The target is a bacterial DUF6150 family protein, possibly a single domain of it.

Target sequence: MAKIFVVDRDYKATVKIFAVDREYKADLLYFEVDRDYKAKGDTNWFYVDREYQASVKIFWVDREYKADIKVFKVDRDFKAKWNKSHAWINRLG

Starting nanobody, numbered sequentially along the chain: QVQLVESGGGLVQPGRSLRLSCAASGYPLMIMDVAWYRQAPGKQRELVASIDNFGRTNYADSVKGRFTISRDNGKNTVYLQMNSLKPEDTAVYYCNVNRTSYWGQGTQVTVSS

A model of the two together, with the target as the first chain:
Amino acid sequence: MAKIFVVDRDYKATVKIFAVDREYKADLLYFEVDRDYKAKGDTNWFYVDREYQASVKIFWVDREYKADIKVFKVDRDFKAKWNKSHAWINRLG
Amino acid sequence: QVQLVESGGGLVQPGRSLRLSCAASGYPLMIMDVAWYRQAPGKQRELVASIDNFGRTNYADSVKGRFTISRDNGKNTVYLQMNSLKPEDTAVYYCNVNRTSYWGQGTQVTVSS
């Protein structure tokens, strides 16, 4: 289950994330869910308020080259997927 | 990291309007989830309004119909239009992107006779 805690410094993060402006540029298309039981796999993200609740700690970077994963938020759960093979598959949830 | 500057707060009389601004550098706000929060003295920070990267908006019940969140992509700025202000709207207002755990200084809004 991808339970996401956003940190305020890159050294605190497990994974660094860059948001892209087009679906085809992303490694991962993710869908945000409003309940923890809906956070299936890597692709459905539930944000948590406390670090101890998280499966992964993320940091939003301001440049693509600094990121471990390029992401795009989708508006439907059925659109959420990995666009390509990636080192982080099965490591967010 | 994304840096945000809140502005537009002030002292106003009840029933008046203010427009808050949240400006970012380094990142296009059009691809981000942006939210306004507020915190009154002695109270927890509460969500006021949000706009996602698809332009979908959400509002707290206490402000629905009076406040409007909007985004100007040309200026890379998110606004909170606050109409029909009430004394209970008095708080420090903060903007936040992608649910980050850091917070800026905020902008003070005071609604008083």
């Amino acid at each position: 289950m991808a339970k996401i805690f956003v940190v305020d410094r890159d050294y605190k993060a497990t994974v660094k994330i860059f948001a892209v402006d087009r679906e085809y540029k992303a490694d991962l298309l993710y869908f945000e869910v409003d309940r923890d039981y809906k956070a299936k796999g890597d692709t459905n993200w539930f944000y948590v308020d406390r670090e101890y609740q998280a499966s992964v700690k993320i940091f939003w970077v301001d440049r693509e080259y600094k990121a471990d994963i390029k992401v795009f938020k989708v508006d439907r759960d059925f659109k959420a997927k990995w666009n390509k093979s990636h080192a982080w598959i099965n490591r967010l949830g | 990291q994304v840096q945000l500057v809140e502005s537009g707060g002030g002292l106003v009389q009840p029933g008046r309007s203010l427009r808050l601004s949240c400006a970012a550098s380094g990142y296009p706000l059009m691809i981000m989830d942006v939210a306004w929060y507020r915190q009154a003295p002695g109270k927890q920070r509460e969500l006021v309004a949000s706009i996602d990267n698809f332009g979908r908006t959400n509002y707290a019940d206490s402000v629905k119909g009076r406040f409007t969140i909007s985004r100007d992509n040309g200026k890379n700025t998110v606004y909170l239009q606050m109409n029909s202000l009430k004394p209970e709207d008095t708080a420090v207002y903060y903007c936040n992107v992608n649910r980050t755990s850091y917070w800026g200084q905020g902008t003070q809004v005071t609604v008083s006779s």

The structures and binding effects described here all come from computation, and none has been observed experimentally.

The first candidate carries G26H, in CDR1 of the nanobody, where Gly26 only grazes the target's Asp62 and Arg63. It ranks about level with the starting design, which remains the template, the design on which each new mutation is made. His26 forms a hydrogen bond to the target's Arg63, but through its backbone, so the added ring seems to contribute little.

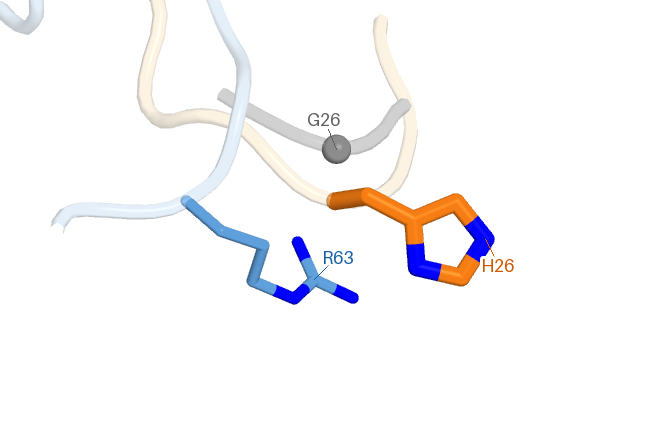
G26H beside the target's Arg63, with the old side chain in gray, the new one in orange and target residues in blue. In every panel, a dashed line is a polar contact in that particular model; the text follows the consensus of the predictions, so the two can differ.

R99S changes a CDR3 arginine that forms a salt bridge with the target's Glu32 and lies against its Tyr47. The result is a predicted loss, and Arg99 stays. The serine variant cannot be placed on the target with confidence, so there are no new contacts to interpret. A short, neutral side chain would presumably supply neither the charge for the glutamate nor the reach for the tyrosine.

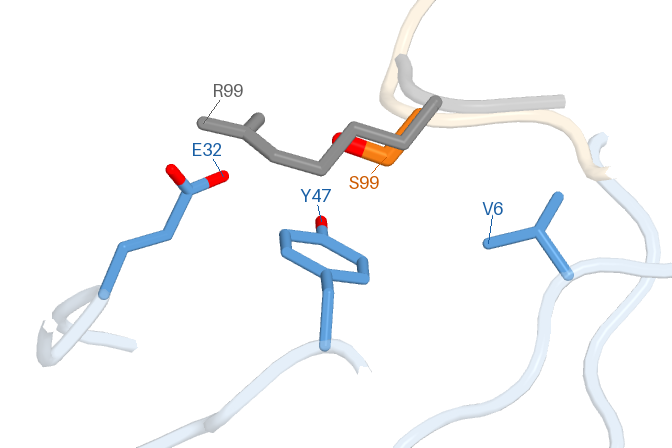
R99S with the target's Val6, Glu32 and Tyr47.

Next door in CDR3, N98G strips the side chain from an asparagine that rests on the target's Trp60 and also hydrogen-bonds to it through the nanobody backbone. This candidate ranks better and becomes the template. Gly98 keeps the backbone bond, and the nanobody's Met32, in CDR1, now settles against Trp60. Removing the polar amide probably makes room for methionine, a more suitable hydrophobic partner for the tryptophan.

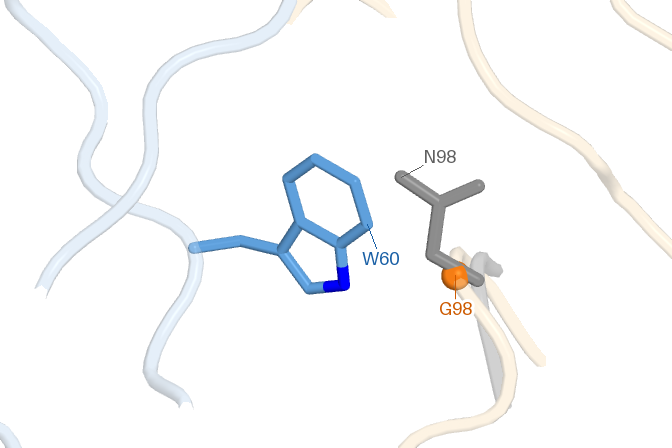
N98G next to the target's Trp60.

R99S is then tried on the Gly98 template, where the arginine still pairs with the target's Glu32 and leans on its Tyr47. Here the candidate ranks far worse and is dropped. Again no reliable binding arrangement emerges, which suggests that the new packing around the target's Trp60 cannot make up for the missing arginine.

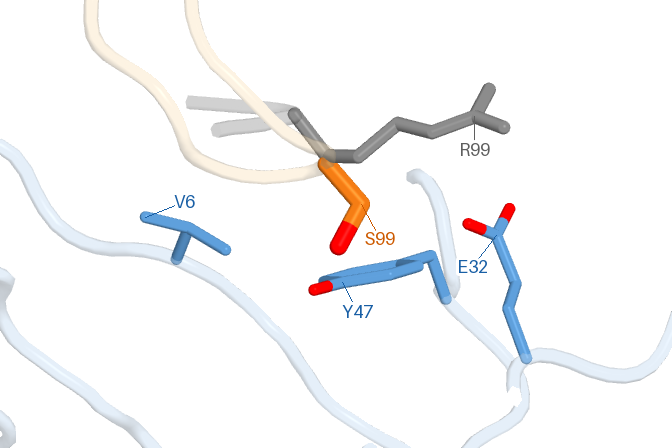
R99S laid onto the earlier design's pose, with the target's Val6, Glu32 and Tyr47.

T100S removes a methyl group from a CDR3 threonine that brushes the target's Val6 and Val7. It brings a predicted gain, and Ser100 joins Gly98 in the template. The serine touches those valines just as lightly, but its neighbour in the nanobody, Ser101, acquires a hydrogen bond to the backbone of the target's Asp8. The benefit may therefore be indirect, with a smaller, unbranched residue letting the loop sit more comfortably along the target.

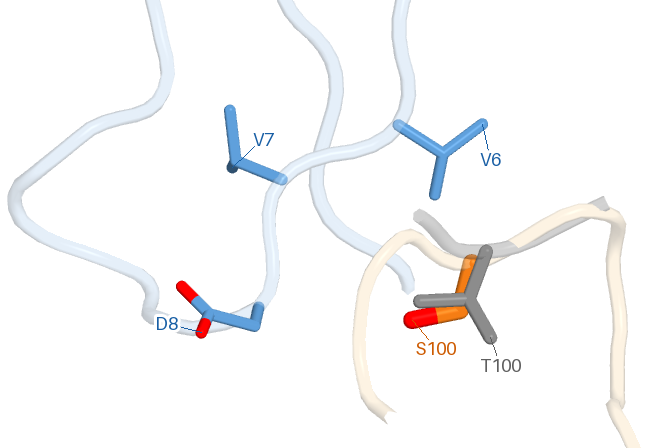
T100S alongside the target's Val6, Val7 and Asp8.

With R99M, methionine takes the place of the CDR3 arginine that contacts the target's Glu32 and Tyr47. A large predicted loss follows, and the template is unchanged. As with serine, the complex is too uncertain to describe. Methionine offers much of arginine's length and greasy surface without its charge, so the two substitutions together point to the salt bridge as the likely requirement.

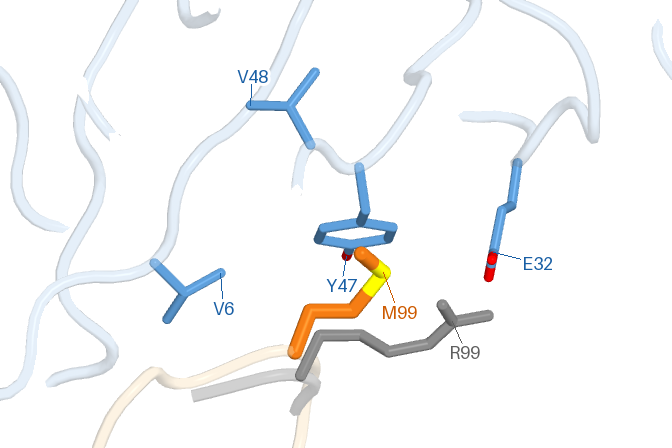
R99M laid onto the earlier design's pose, with the target's Val6, Glu32, Tyr47 and Val48.

M32T alters the CDR1 methionine that has rested on the target's Trp60 since N98G. The candidate ranks far worse, so Met32 is retained. No dependable pose is found for the variant. Threonine is short, branched and partly polar, and it probably cannot cover the tryptophan as a long, flexible methionine does.

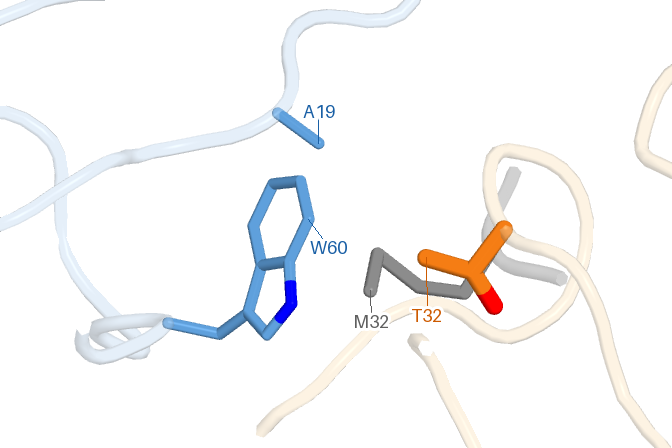
M32T near the target's Ala19 and Trp60.

One position earlier in CDR1, I31T replaces an isoleucine lying across the target's Ala19, Val20 and Asp21. This one ranks better, and the template now holds Thr31, Gly98 and Ser100. Threonine preserves those contacts and adds a hydrogen bond to the backbone of Ala19. Elsewhere in the loop, the nanobody's Gly26 gains a backbone hydrogen bond to the target's Arg63, and its Pro28 meets the target's Phe18. Threonine is branched like isoleucine but carries a hydroxyl, which plausibly suits the exposed backbone here and helps seat the rest of CDR1.

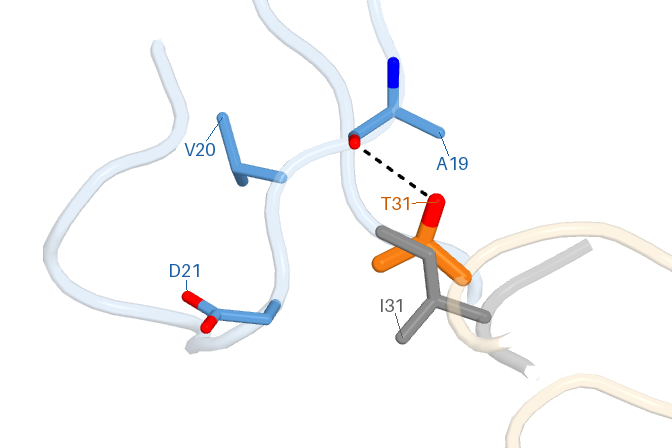
I31T against the target's Ala19, Val20 and Asp21.

In CDR2, F54Y adds a hydroxyl to a phenylalanine that nestles against the target's Phe72, Lys73, Val74 and Asp75. The predicted loss is large, and the mutation is set aside. The nanobody adopts a different pose, in which Tyr54 hydrogen-bonds to the target's Glu23 and lies against Glu23, Phe72 and Asp75, having left Lys73 and Val74. The original site may accommodate a plain ring more easily than a hydroxylated one. Evidently a new hydrogen bond is no assurance of improvement when the whole binder shifts.

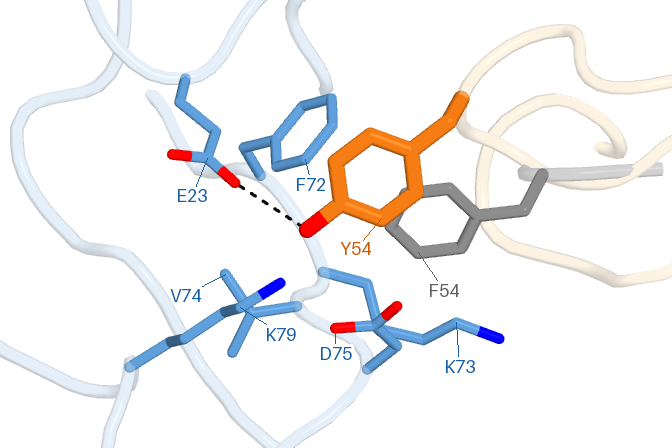
F54Y with the target's Glu23, Phe72, Lys73, Val74, Asp75 and Lys79.

Y102F makes the reverse exchange at the end of CDR3, where Tyr102 sits against the target's Asp8. It ranks worse than the template, which keeps its tyrosine. Phe102 still contacts Asp8 and also reaches the target's Val7, but the backbone-to-backbone hydrogen bond between the nanobody's Ser101 and the target's Val6 disappears. So do the CDR1 contacts of Gly26 with the target's Arg63 and Pro28 with its Phe18. The tyrosine has no modelled hydrogen bond to the target, so its advantage is unclear, though a more hydrophobic ring might pull the loop slightly out of place.

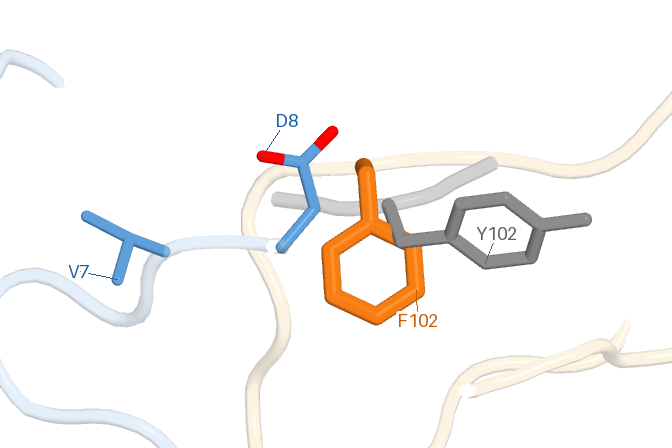
Y102F beside the target's Val7 and Asp8.

G26S revisits the CDR1 glycine, whose backbone now hydrogen-bonds to the target's Arg63. The ranking is essentially unchanged, and the template keeps Gly26. Ser26 bonds to the target's Asp62 instead, in what looks like an even trade. Since histidine also made little difference, this position appears tolerant.

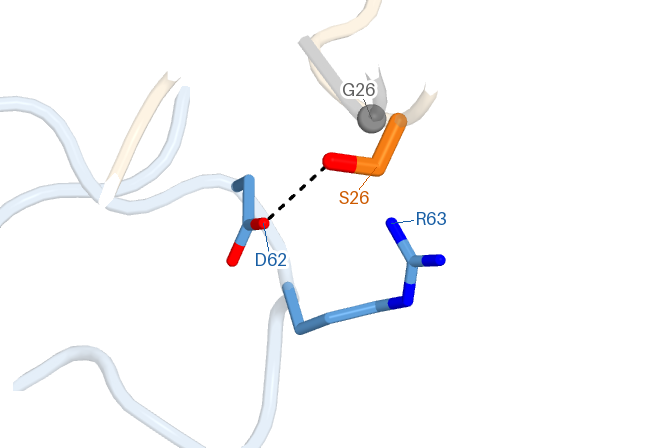
G26S near the target's Asp62 and Arg63.

F54N puts a small amide in place of the CDR2 ring that spans the target's Phe72 through Asp75. This gives a predicted loss and is not carried forward. Asn54 only skims Phe72, Lys73 and Asp75, and the nanobody's Asn53 no longer lies against Lys73. The contacts from the nanobody's Gly26 and Pro28 to the target's Arg63 and Phe18 also go. Taken with the tyrosine result, this suggests a site that favors a broad, wholly nonpolar side chain.

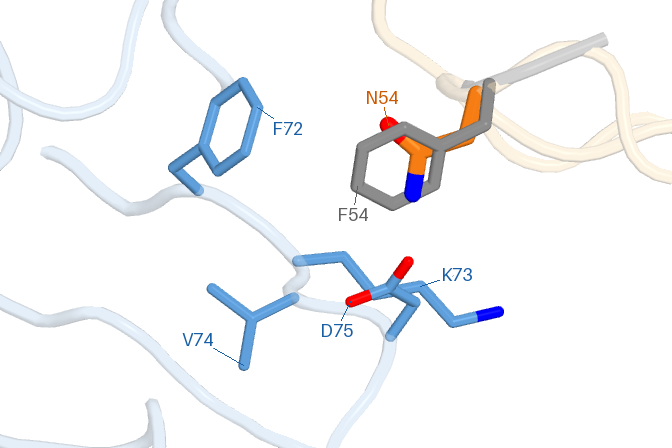
F54N with the target's Phe72, Lys73, Val74 and Asp75.

S100L enlarges the CDR3 serine that sits in light contact with the target's Val6 and Val7. The candidate ranks far worse, leaving Ser100 in place. Leucine does press against the target's Val6 and Asp8, but the nanobody's Ser101 loses its bond to the Asp8 backbone, and Pro28 parts from the target's Phe18. Serine, threonine and leucine thus fall in order of size, with the smallest favored, probably because bulk here disturbs the bonding of the next residue.

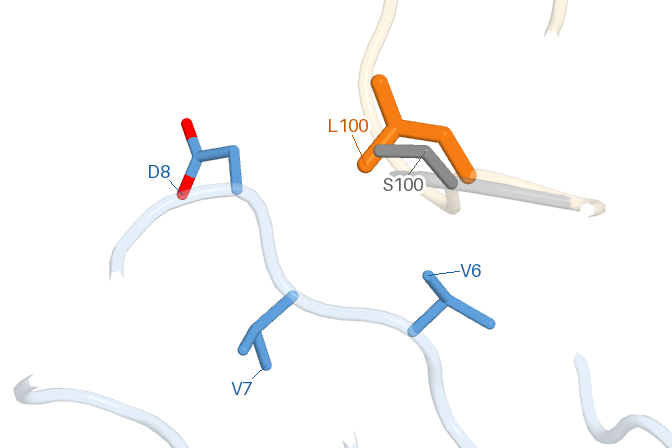
S100L alongside the target's Val6, Val7 and Asp8.

D52T removes a negative charge from CDR2, at an aspartate that is only marginally in touch with the target's Lys73. It ranks worse, and Asp52 is kept. Thr52 is just as peripheral to the lysine, while the nanobody's Gly26 and Pro28 lose their contacts with the target's Arg63 and Phe18. The local contacts do not explain the result, although a longer-range attraction between aspartate and lysine could contribute.

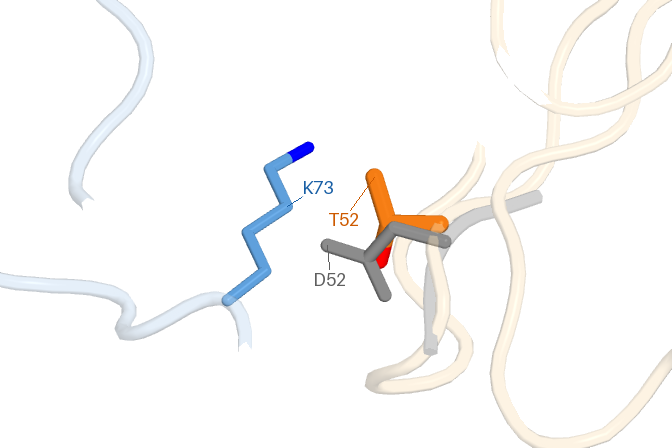
D52T next to the target's Lys73.

S101F changes a well-connected CDR3 residue. Ser101 lies against the target's Phe5, pairs backbone to backbone with its Val6, and uses its hydroxyl to bond to the backbones of Val6 and Asp8. The outcome is a large predicted loss, and the template stands. Phe101 contacts the target's Phe5 and Asp49 but makes none of the serine's hydrogen bonds, and the nanobody's Pro28 comes away from the target's Phe18. A bulky ring with no hydroxyl seems unable to hold the loop against this strand.

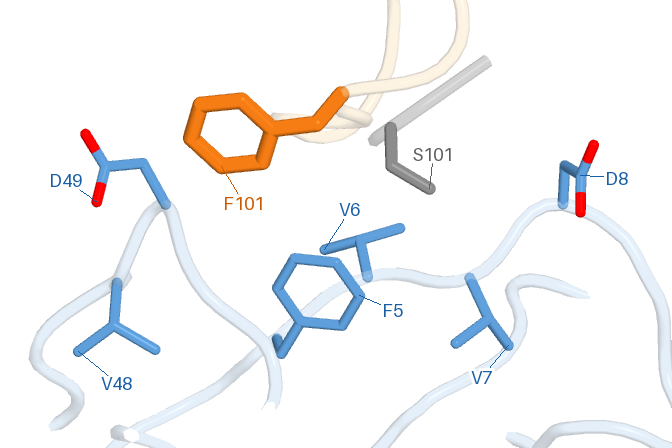
S101F with the target's Phe5, Val6, Val7, Asp8, Val48 and Asp49.

S101R puts a long, charged side chain at the same position, replacing the serine that touches the target's Phe5 and bonds to its Val6 and Asp8. This candidate also ranks far worse and is discarded. Arg101 retains the Phe5 contact and a hydrogen bond to the Val6 backbone, but the backbone-to-backbone pairing and the bond to Asp8 are gone. Being able to donate hydrogen bonds is apparently not enough, and both substitutions suggest that the residue must also be small enough to let the two backbones meet.

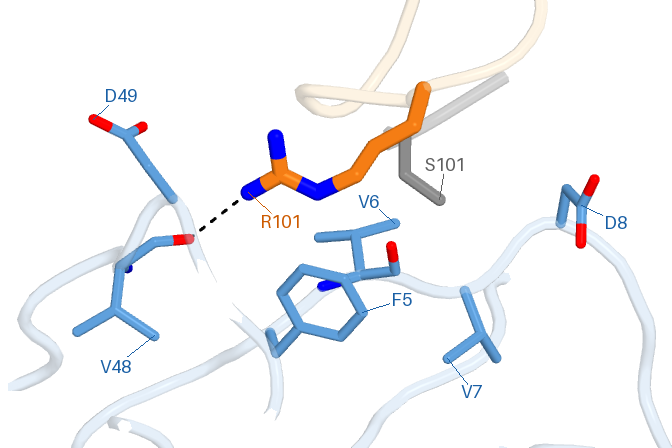
S101R with the target's Phe5, Val6, Val7, Asp8, Val48 and Asp49.

The best design overall carries I31T, N98G and T100S. It ranks far better than the starting nanobody, and its interface is predicted with moderate confidence.

Final sequence: QVQLVESGGGLVQPGRSLRLSCAASGYPLMTMDVAWYRQAPGKQRELVASIDNFGRTNYADSVKGRFTISRDNGKNTVYLQMNSLKPEDTAVYYCNVGRSSYWGQGTQVTVSS

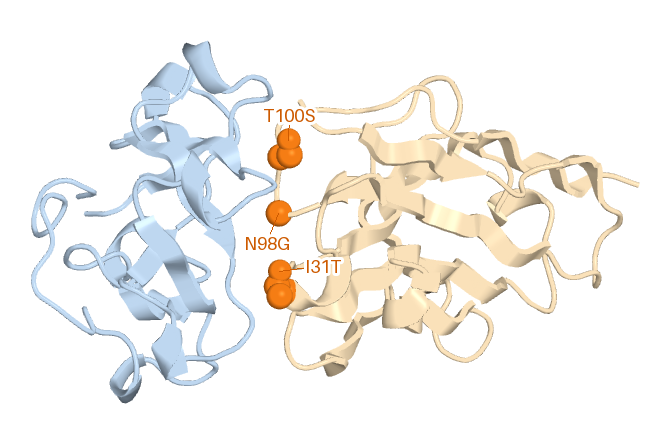
The whole final complex, with the target in pale blue, the nanobody in pale orange and the side chains that differ from the start as orange spheres.

Against this target, the predictions favor a few well-matched side chains with small residues around them. In CDR3, they favor a positively charged arginine at 99 for the target's Glu32 and Tyr47, serine at 101 to bond with the target's backbone at Val6 and Asp8, and tyrosine at 102 beside Asp8. Glycine at 98 and serine at 100 seem to help by making room for other residues. In CDR1, they favor a long hydrophobic methionine at 32 on the target's Trp60 and threonine at 31 for the backbone of its Ala19, while position 26 is forgiving. In CDR2, they favor phenylalanine at 54 along the target's Phe72 to Asp75, and aspartate over threonine at 52. The nanobody's Tyr27, on the target's Trp60 to Asp62, and its Asp33 and Asn53, on the target's Lys73, also contribute to the modelled interface, but were never varied.

The changes to avoid, on these predictions, are neutralizing nanobody position 99, adding bulk at 100 or 101, putting a short polar residue at 32, introducing a polar group at 54 and removing the hydroxyl at 102. Each of the favored mutations makes a side chain smaller while bringing new contacts elsewhere in the binder, so a substitution here is best judged by how the whole interface responds.